Designing an antibody Fv against the copper chaperone PCu(A)C

The target is PCu(A)C, a bacterial copper chaperone. The site addressed here is a patch of beta strands and adjoining loops that mixes charged, polar and hydrophobic side chains.

Target sequence: MKTSVVLLFTILLFSGCGDEPKKNPPQKSESDKIKNWARPGVQGQMSGAYFVYKNPLSSADTLISVYSPQAMMTQIHESYTTEDGLAGMREKKEIVVHSDETLVLKQGGLHVMLMNLKKDLSENDSVEVALEFTKAGTVKLKLPVKNNK

Starting antibody: VH: EVQLVQSGAEVKKPGASVKVSCKASGYTLTFYKVHWVRQAPGQGLEWIGGIKPSSGRTKYRQKFQGRVTMTADTSTSTVYMELSSLRSEDTAVYYCAREVPIDDDGDTLSEIAVWGQGTLVTVSS VL: DVQVTQSPSSLSASVGDRVTITCRSSQSLSDINIINELSWYLHKPGKAPQLLIYEVSNRASGVPDRFSGSGSGTDFTLTISSLQPEDFATYYCMQNYLSVITFGQGTKVEIK

Predicted complex (target, then binder):
Amino acid sequence: MKTSVVLLFTILLFSGCGDEPKKNPPQKSESDKIKNWARPGVQGQMSGAYFVYKNPLSSADTLISVYSPQAMMTQIHESYTTEDGLAGMREKKEIVVHSDETLVLKQGGLHVMLMNLKKDLSENDSVEVALEFTKAGTVKLKLPVKNNK
Amino acid sequence: EVQLVQSGAEVKKPGASVKVSCKASGYTLTFYKVHWVRQAPGQGLEWIGGIKPSSGRTKYRQKFQGRVTMTADTSTSTVYMELSSLRSEDTAVYYCAREVPIDDDGDTLSEIAVWGQGTLVTVSS
Amino acid sequence: DVQVTQSPSSLSASVGDRVTITCRSSQSLSDINIINELSWYLHKPGKAPQLLIYEVSNRASGVPDRFSGSGSGTDFTLTISSLQPEDFATYYCMQNYLSVITFGQGTKVEIK
């Protein structure tokens, strides 16, 4: 790994002699830097929250509900694209997380939908999310609000 | 006003069972977990288990698994704890306790902050 | 199940003293975004326990600012900056780990 990292450093100088040198700065993927966060939003509107959660149990568990005191209603949704290329979302009532799995909620996939926000959510605010699992019980998260365009 | 009112003191013989009730008022029982905690004479607080009334799901401390049953009756806003095969060391004051939102605006998640008055259970031969 | 150990078991102090009680748990969830459900309670004979500190360091409503909590990982501290006559009581830390609650054995704070 260290040798690979060293190679990455040298390779970042690009083999190009300057022209394609705006080989764009490496785009930072949100999955590479910040995985646990919530979107800003306006009172009465919707927002989203994202996180990763490794199942700490030696057995499978099932996420059966989600709650946030910052919203009037919360659900787990899954983003999808129709055959015609139209974006959509659907509610997921339950999610199984096996003992070797990390539950991943990210943009373009599974996410917490925060519906009818009780107050504006601005950068530097926090969103609290309670995850109800059938075996682990309640796991509580505190997610920073980030303006990730 | 949120209150938890427990049933009265009980005297039991070893080997018997006891069922303590905890009646909730001032809130909807199904929204918040209820916990049972006991204190034996000269001892500290000991969590026995908890129940989420909306689902009936329970979680018990391992040492009580097999001897304790917690139930909720939403029609009467009452939670019950039954402890079987009583021993003298089960003599204790038994408390029910409820989770509540603890900030003024309800922006944070709940913690255990509302307690019943306690029920003395005495186990003696 | 998580083990929670308090220290000391008892202490003697005078009004005005600074008191420090420690709590160590055998386990914690290590994710920085998971809320650490470590709380402190005050308990006097004949009364129900009273919540003082929740989530490691937050004072419950109505709790005087002489009470403070701190810590991270598995090591936690309750501090009373200037002990008052009403503070002579038994103090418990409590950890909630995956919906299993464990109290420390308690620390009795007595008048010197």
């Amino acid at each position: 790994m260290k040798t690979s990292v060293v190679l990455l450093f040298t390779i970042l100088l690009f083999s190009g002699c300057g022209d394609e040198p705006k080989k764009n700065p490496p785009q930072k993927s949100e999955s590479d830097k910040i995985k646990n966060w919530a979107r800003p939003g306006v009172q009465g509107q919707m927002s989203g929250a994202y996180f990763v959660y490794k199942n700490p149990l030696s057995s499978a568990d099932t996420l059966i509900s989600v709650y946030s005191p910052q919203a009037m209603m919360t659900q787990i949704h899954e983003s999808y694209t129709t055959e015609d290329g139209l974006a959509g979302m659907r509610e997921k009532k339950e999610i199984v997380v096996h003992s070797d799995e990390t539950l991943v909620l990210k943009q373009g996939g599974l996410h917490v939908m925060l519906m009818n926000l009780k107050k504006d959510l601005s950068e530097n605010d926090s969103v609290e999310v309670a995850l109800e699992f059938t075996k682990a019980g309640t796991v509580k998260l505190k997610l920073p609000v980030k303006n990730n365009k | 006003e949120v209150q938890l009112v427990q049933s009265g003191a009980e005297v039991k013989k070893p080997g018997a069972s006891v069922k303590v009730s905890c009646k909730a008022s001032g809130y909807t029982l199904t929204f918040y977990k209820v916990h049972w905690v006991r204190q034996a004479p000269g001892q500290g607080l000991e969590w026995i288990g908890g129940i989420k009334p909306s689902s009936g799901r329970t979680k018990y401390r391992q040492k009580f698994q097999g001897r304790v049953t917690m139930t909720a009756d939403t029609s009467t806003s009452t939670v019950y704890m039954e402890l079987s095969s009583l021993r003298s060391e089960d003599t204790a004051v038994y408390y029910c306790a409820r989770e509540v939102p603890i900030d003024d605006d309800g922006d944070t998640l709940s913690e255990i902050a509302v307690w019943g008055q306690g029920t003395l259970v005495t186990v003696s031969s | 199940d998580v083990q929670v150990t308090q220290s000391p078991s008892s202490l003697s102090a005078s009004v005005g003293d600074r008191v420090t009680i420690t709590c160590r748990s055998s386990q914690s969830l290590s994710d920085i975004n998971i809320i650490n459900e470590l709380s402190w309670y005050l308990h006097k004979p004949g009364k129900a326990p009273q919540l003082l500190i929740y989530e490691v360091s937050n004072r419950a409503s109505g709790v005087p600012d002489r009470f403070s909590g701190s810590g991270s990982g598995t090591d936690f501290t309750l501090t009373i900056s200037s002990l008052q006559p009403e503070d002579f009581a038994t103090y418990y830390c409590m950890q909630n780990y995956l919906s299993v609650i464990t109290f420390g054995q308690g620390t009795k704070v007595e008048i010197k």

All structures here, and every verdict on whether an edit helps, harms or leaves binding unchanged, come from computation rather than measurement. Numbering is sequential along each chain. Antibody residues are marked VH or VL, and all others belong to the target.

In the starting model, VH Leu109 lies against target Tyr67, Pro69, Glu128, Ala130 and Lys140, while CDR-L1 runs along the target strand from Val139 to Lys142. This design is the first lead.

Trial 1. What does VL I35L, in CDR-L1, do to binding?

Prediction: The modelled interface deteriorates, and the starting design stays. VL Ile35 packs against target Glu128, Lys140, Leu141 and Lys142, and its backbone hydrogen-bonds to that of Lys140. With leucine, no reliable binding arrangement emerges. The two side chains are equally large but branch differently, so shape probably matters here.

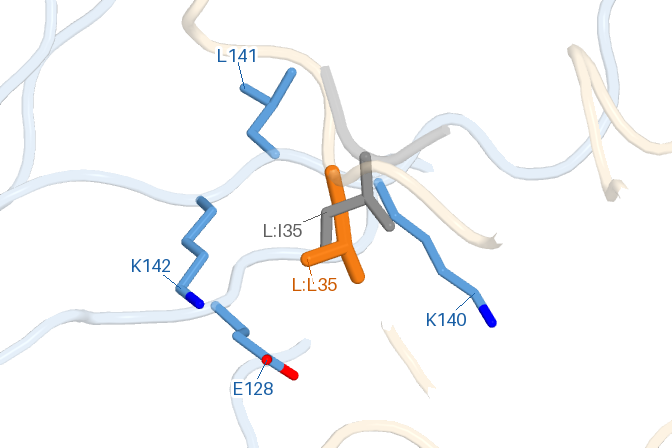
VL I35L is shown with the old side chain in gray, the new one in orange, and target Glu128, Lys140, Leu141 and Lys142 in blue. In every panel, a dashed line is a polar contact in that particular model; some don't hold up in repeat predictions, and the text doesn't count them.

Trial 2. How does VH K33Y, in CDR-H1, fare?

Prediction: It is predicted to strengthen binding and becomes the current lead. VH Lys33 hydrogen-bonds to target Thr138, whereas tyrosine bonds to Glu132, whose carboxylate is a good partner for a phenolic hydroxyl. This exchange apparently outweighs losing the VH Asp105 salt bridge to target Lys119 and the VL Ser99 hydrogen bond to the Ala136 backbone.

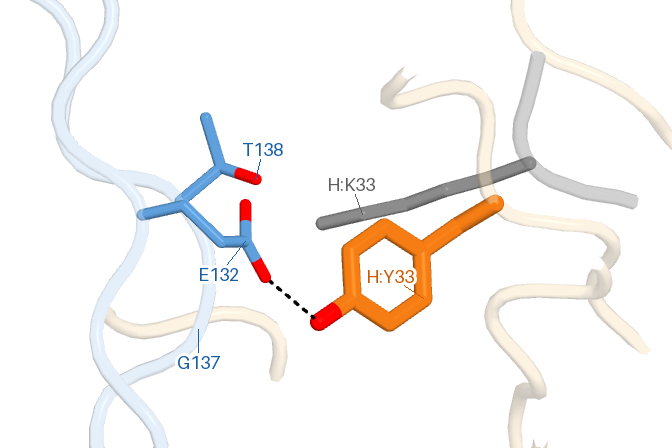
VH K33Y is shown with target Glu132, Gly137 and Thr138.

Trial 3. What follows from VL I35Y?

Prediction: The variant is predicted to bind far more weakly and is dropped. VL Ile35 fits against target Lys140, Leu141 and Lys142, but the tyrosine version cannot be placed with confidence. Since leucine also fares poorly, the close backbone pairing may depend on isoleucine's particular shape.

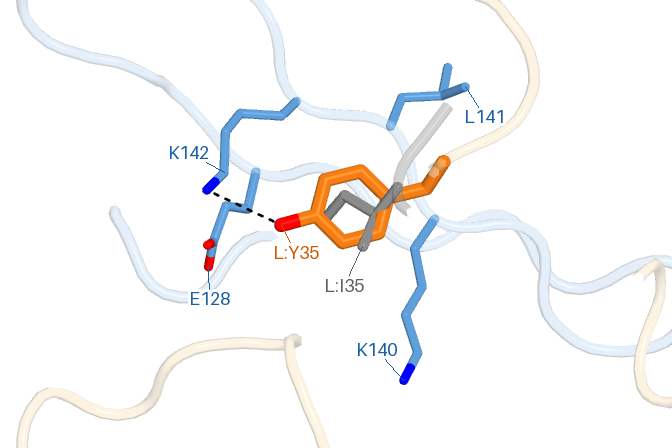
VL I35Y is shown with target Glu128, Lys140, Leu141 and Lys142.

Trial 4. How does VH Y33D compare with the current lead?

Prediction: It is predicted to destabilize the complex greatly, so tyrosine stays. The lead's hydrogen bond to target Glu132 gives way to a model too uncertain to read. Aspartate is much shorter than tyrosine, and its negative charge plausibly repels the glutamate.

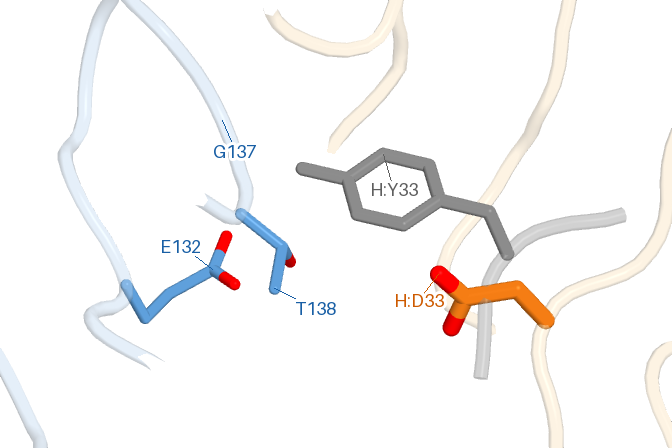
VH Y33D is shown with target Glu132, Gly137 and Thr138.

Trial 5. What is the effect of VH F31L, in CDR-H1?

Prediction: Modelled binding is about the same, and the current lead stands. VH Phe31 rests on target Tyr67 and Ala130, while leucine makes no lasting contact. Elsewhere, VL Ser99 regains its bond to target Ala136, and VH Lys52 stops packing against Glu132. The phenylalanine contacts seem to contribute little.

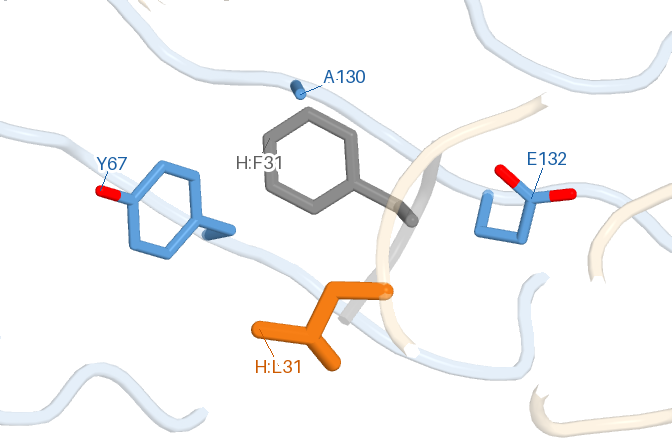
VH F31L is shown with target Tyr67, Ala130 and Glu132.

Trial 6. What happens with VH Y33E?

Prediction: The modelled interface deteriorates sharply, and the edit is discarded. No trustworthy arrangement replaces the one in which tyrosine bonds to target Glu132. Glutamate reaches farther than aspartate, but it likely brings the same charge conflict.

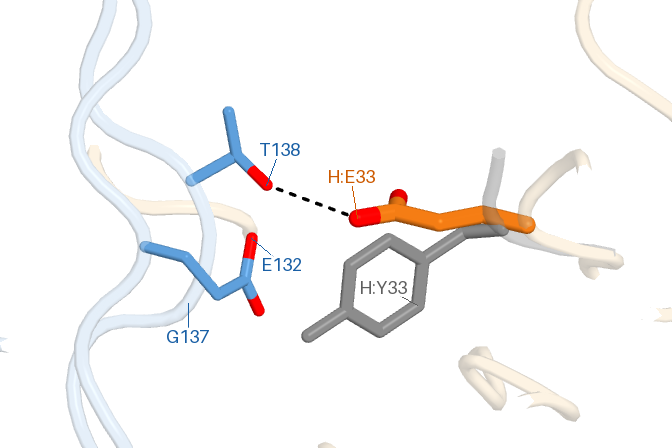
VH Y33E is shown with target Glu132, Gly137 and Thr138.

Trial 7. How does the complex respond to VH Y33N?

Prediction: The edit is predicted to weaken binding greatly and is not kept. Asparagine loses the bond to target Glu132 and finds no steady partner. The VH Lys52 salt bridge to Glu132 also goes, as does VH Phe31 packing against Tyr67. Asparagine is neutral and can donate hydrogen bonds, so it may lack the necessary reach or bulk.

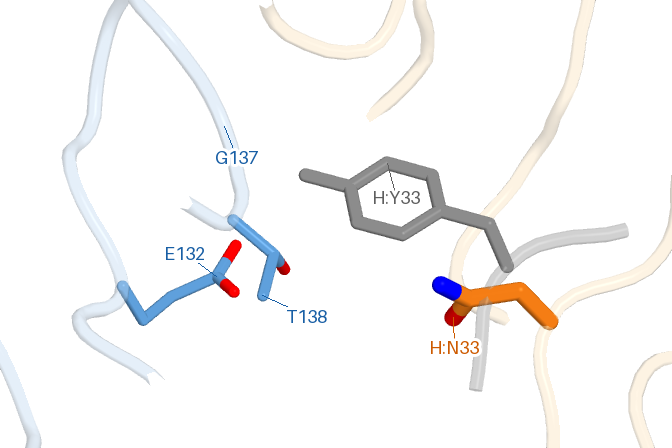
VH Y33N is shown with target Glu132, Gly137 and Thr138.

Trial 8. What does VH F31H do?

Prediction: Computed binding is essentially unchanged, so phenylalanine remains. Histidine gives up the contacts with target Tyr67 and Ala130, and VH Lys52 again stops packing against Glu132. As with leucine, the result suggests that this position bears little of the load.

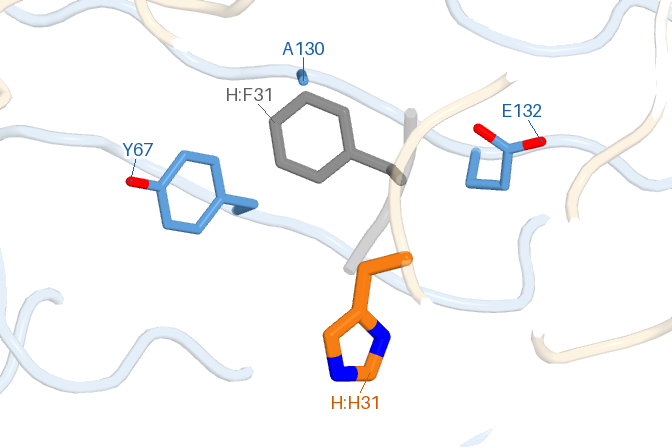
VH F31H is shown with target Tyr67, Ala130 and Glu132.

Trial 9. What follows from VL N33G, in CDR-L1?

Prediction: The modelled interface improves, and the edit joins VH K33Y in the current lead. VL Asn33 packs against target Asn36 and hydrogen-bonds to it and to the Lys142 backbone. Glycine only grazes Asn36 and Leu141, and VH Phe31 loses its contact with Tyr67. These losses do not explain the gain, though glycine's backbone freedom might let the loop settle with less strain.

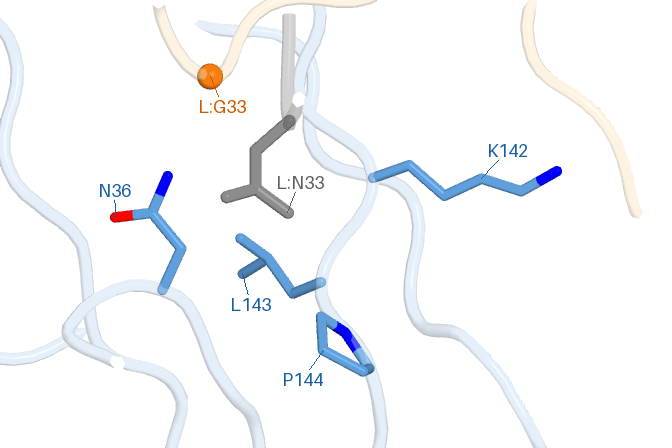
VL N33G is shown with target Asn36, Lys142, Leu143 and Pro144.

Trial 10. How does VH L109H, in CDR-H3, fare?

Prediction: This design is predicted to bind more weakly, and leucine is retained. VH Leu109 spans target Tyr67, Pro69, Glu128, Ala130 and Lys140, with a backbone hydrogen bond to Glu128. Histidine merely brushes Pro69 and Glu128, and VH Asp107 loses its links to Gln70 and Lys119. New contacts, from VH Phe31 and VH Tyr32 to Tyr67 and from VH Glu99 to Lys140, do not compensate. A flat, polar ring probably suits this largely nonpolar patch less well.

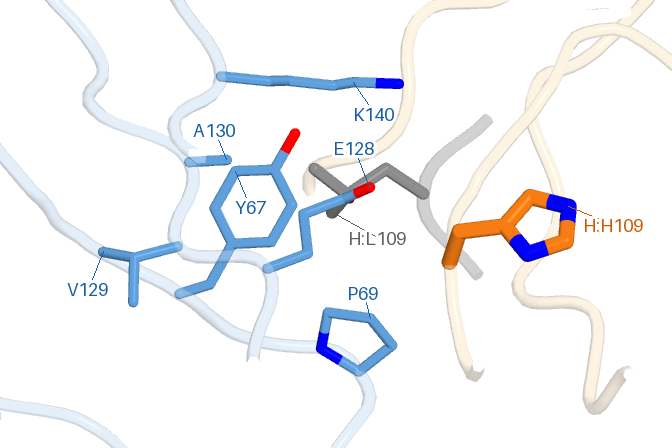
VH L109H is shown with target Tyr67, Pro69, Glu128, Ala130 and Lys140.

Trial 11. What is the effect of VH S110V, in CDR-H3?

Prediction: It is predicted to destabilize the complex severely and is set aside. Valine keeps serine's backbone hydrogen bond to target Lys140, but VH Leu109 no longer touches Ala130. That small change hardly explains so large a loss. Branching next to the backbone may distort the loop.

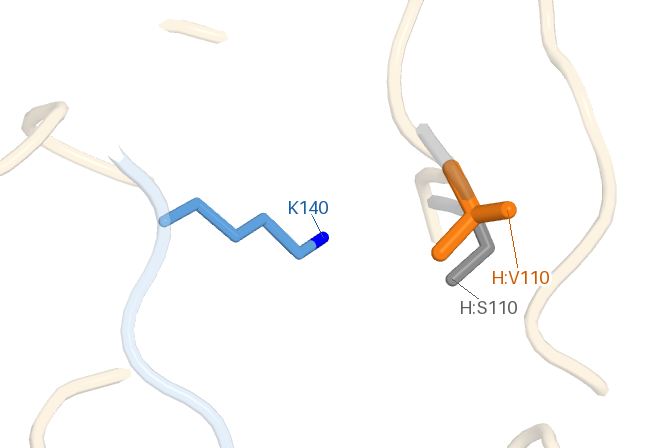
VH S110V is shown with target Lys140.

Trial 12. What happens when VH Y33K restores the starting residue?

Prediction: The reversal is predicted to weaken binding, so the current lead holds. Lysine bonds to target Thr138 again, and the bond to Glu132 is lost. Tyrosine's modelled advantage thus persists alongside VL Gly33.

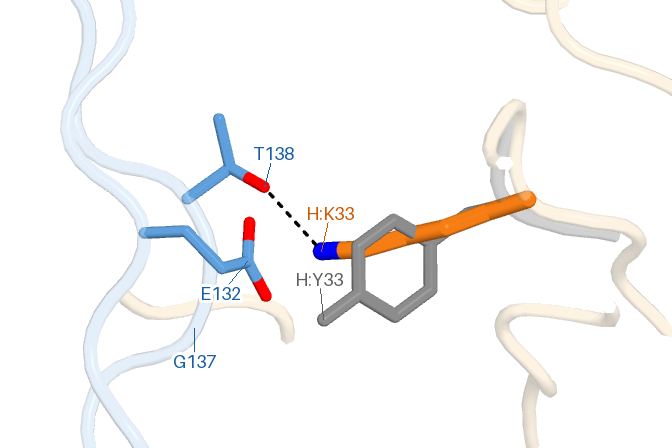
VH Y33K is shown with target Glu132, Gly137 and Thr138.

Trial 13. How does VH Y33R compare with the current lead?

Prediction: The variant is predicted to bind far more weakly, and tyrosine is kept. Arginine replaces the hydrogen bond to target Glu132 with a salt bridge and also bonds to Thr138. However, VH Asp107 loses its backbone hydrogen bond to Gln70 and its salt bridge to Lys119. An attractive local charge pair may come at the expense of the fit elsewhere.

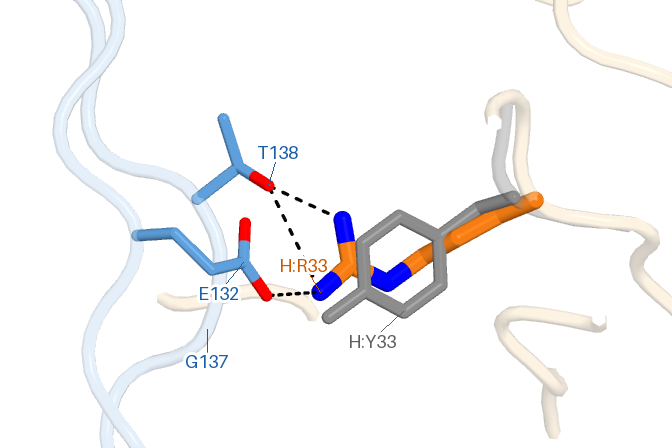
VH Y33R is shown with target Glu132, Gly137 and Thr138.

Trial 14. What does VH S110W do?

Prediction: It is predicted to stabilize the complex and is carried forward. Tryptophan preserves serine's backbone hydrogen bond to target Lys140 and adds packing against Tyr67 and Ala130. Unlike valine, it branches farther from the backbone, which may let its broad ring reach this patch without disturbing VH Leu109.

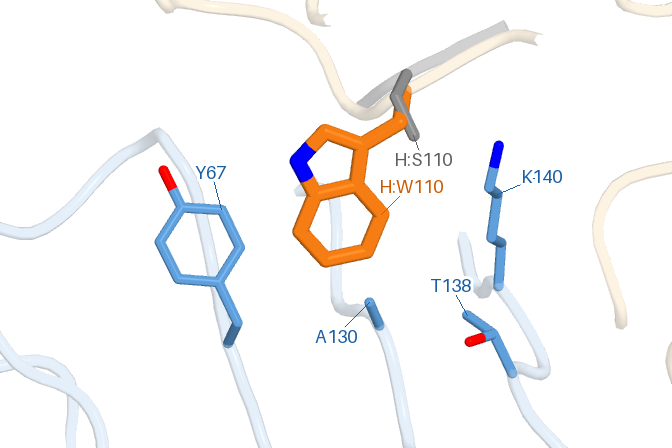
VH S110W is shown with target Tyr67, Ala130, Thr138 and Lys140.

The best design overall combines VH K33Y, VL N33G and VH S110W. Its interface is modelled with confidence, and it is predicted to bind far more tightly than the starting antibody.

Final antibody: VH: EVQLVQSGAEVKKPGASVKVSCKASGYTLTFYYVHWVRQAPGQGLEWIGGIKPSSGRTKYRQKFQGRVTMTADTSTSTVYMELSSLRSEDTAVYYCAREVPIDDDGDTLWEIAVWGQGTLVTVSS VL: DVQVTQSPSSLSASVGDRVTITCRSSQSLSDIGIINELSWYLHKPGKAPQLLIYEVSNRASGVPDRFSGSGSGTDFTLTISSLQPEDFATYYCMQNYLSVITFGQGTKVEIK

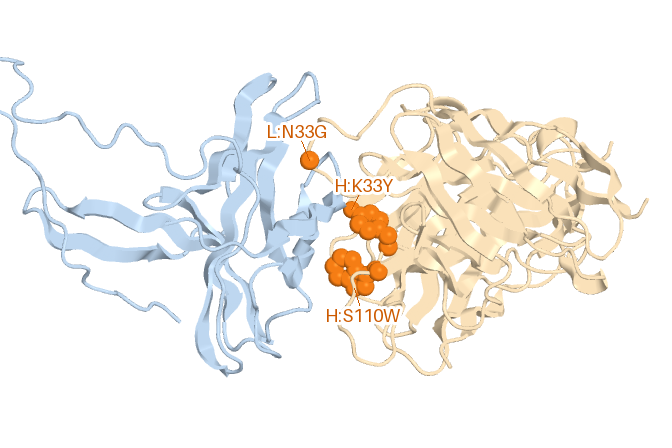
The whole final complex is shown with the target in pale blue, the antibody in pale orange, and the side chains that differ from the start as orange spheres.

Against this target, the predictions favor a hydrophobic center with polar contacts around it. In CDR-H3, VH Leu109 and VH Trp110 cover the patch around target Tyr67 and Ala130. In CDR-L1, VL Ile34 and VL Ile35 lie along the strand bearing target Lys140, with glycine preferred to asparagine at VL 33. At VH 33, tyrosine is the best residue tried, offering a long, neutral hydrogen-bond donor to target Glu132. The surrounding salt bridges, not edited directly, join VH Lys52 to Glu132, VH Asp107 to Lys119, and both VH Glu111 and VL Glu37 to Lys140.

The predictions disfavor acidic, basic or short polar side chains at VH 33, leucine or tyrosine at VL 35, histidine at VH 109 and valine at VH 110. VH 31 is more tolerant, accepting leucine or histidine with little predicted change.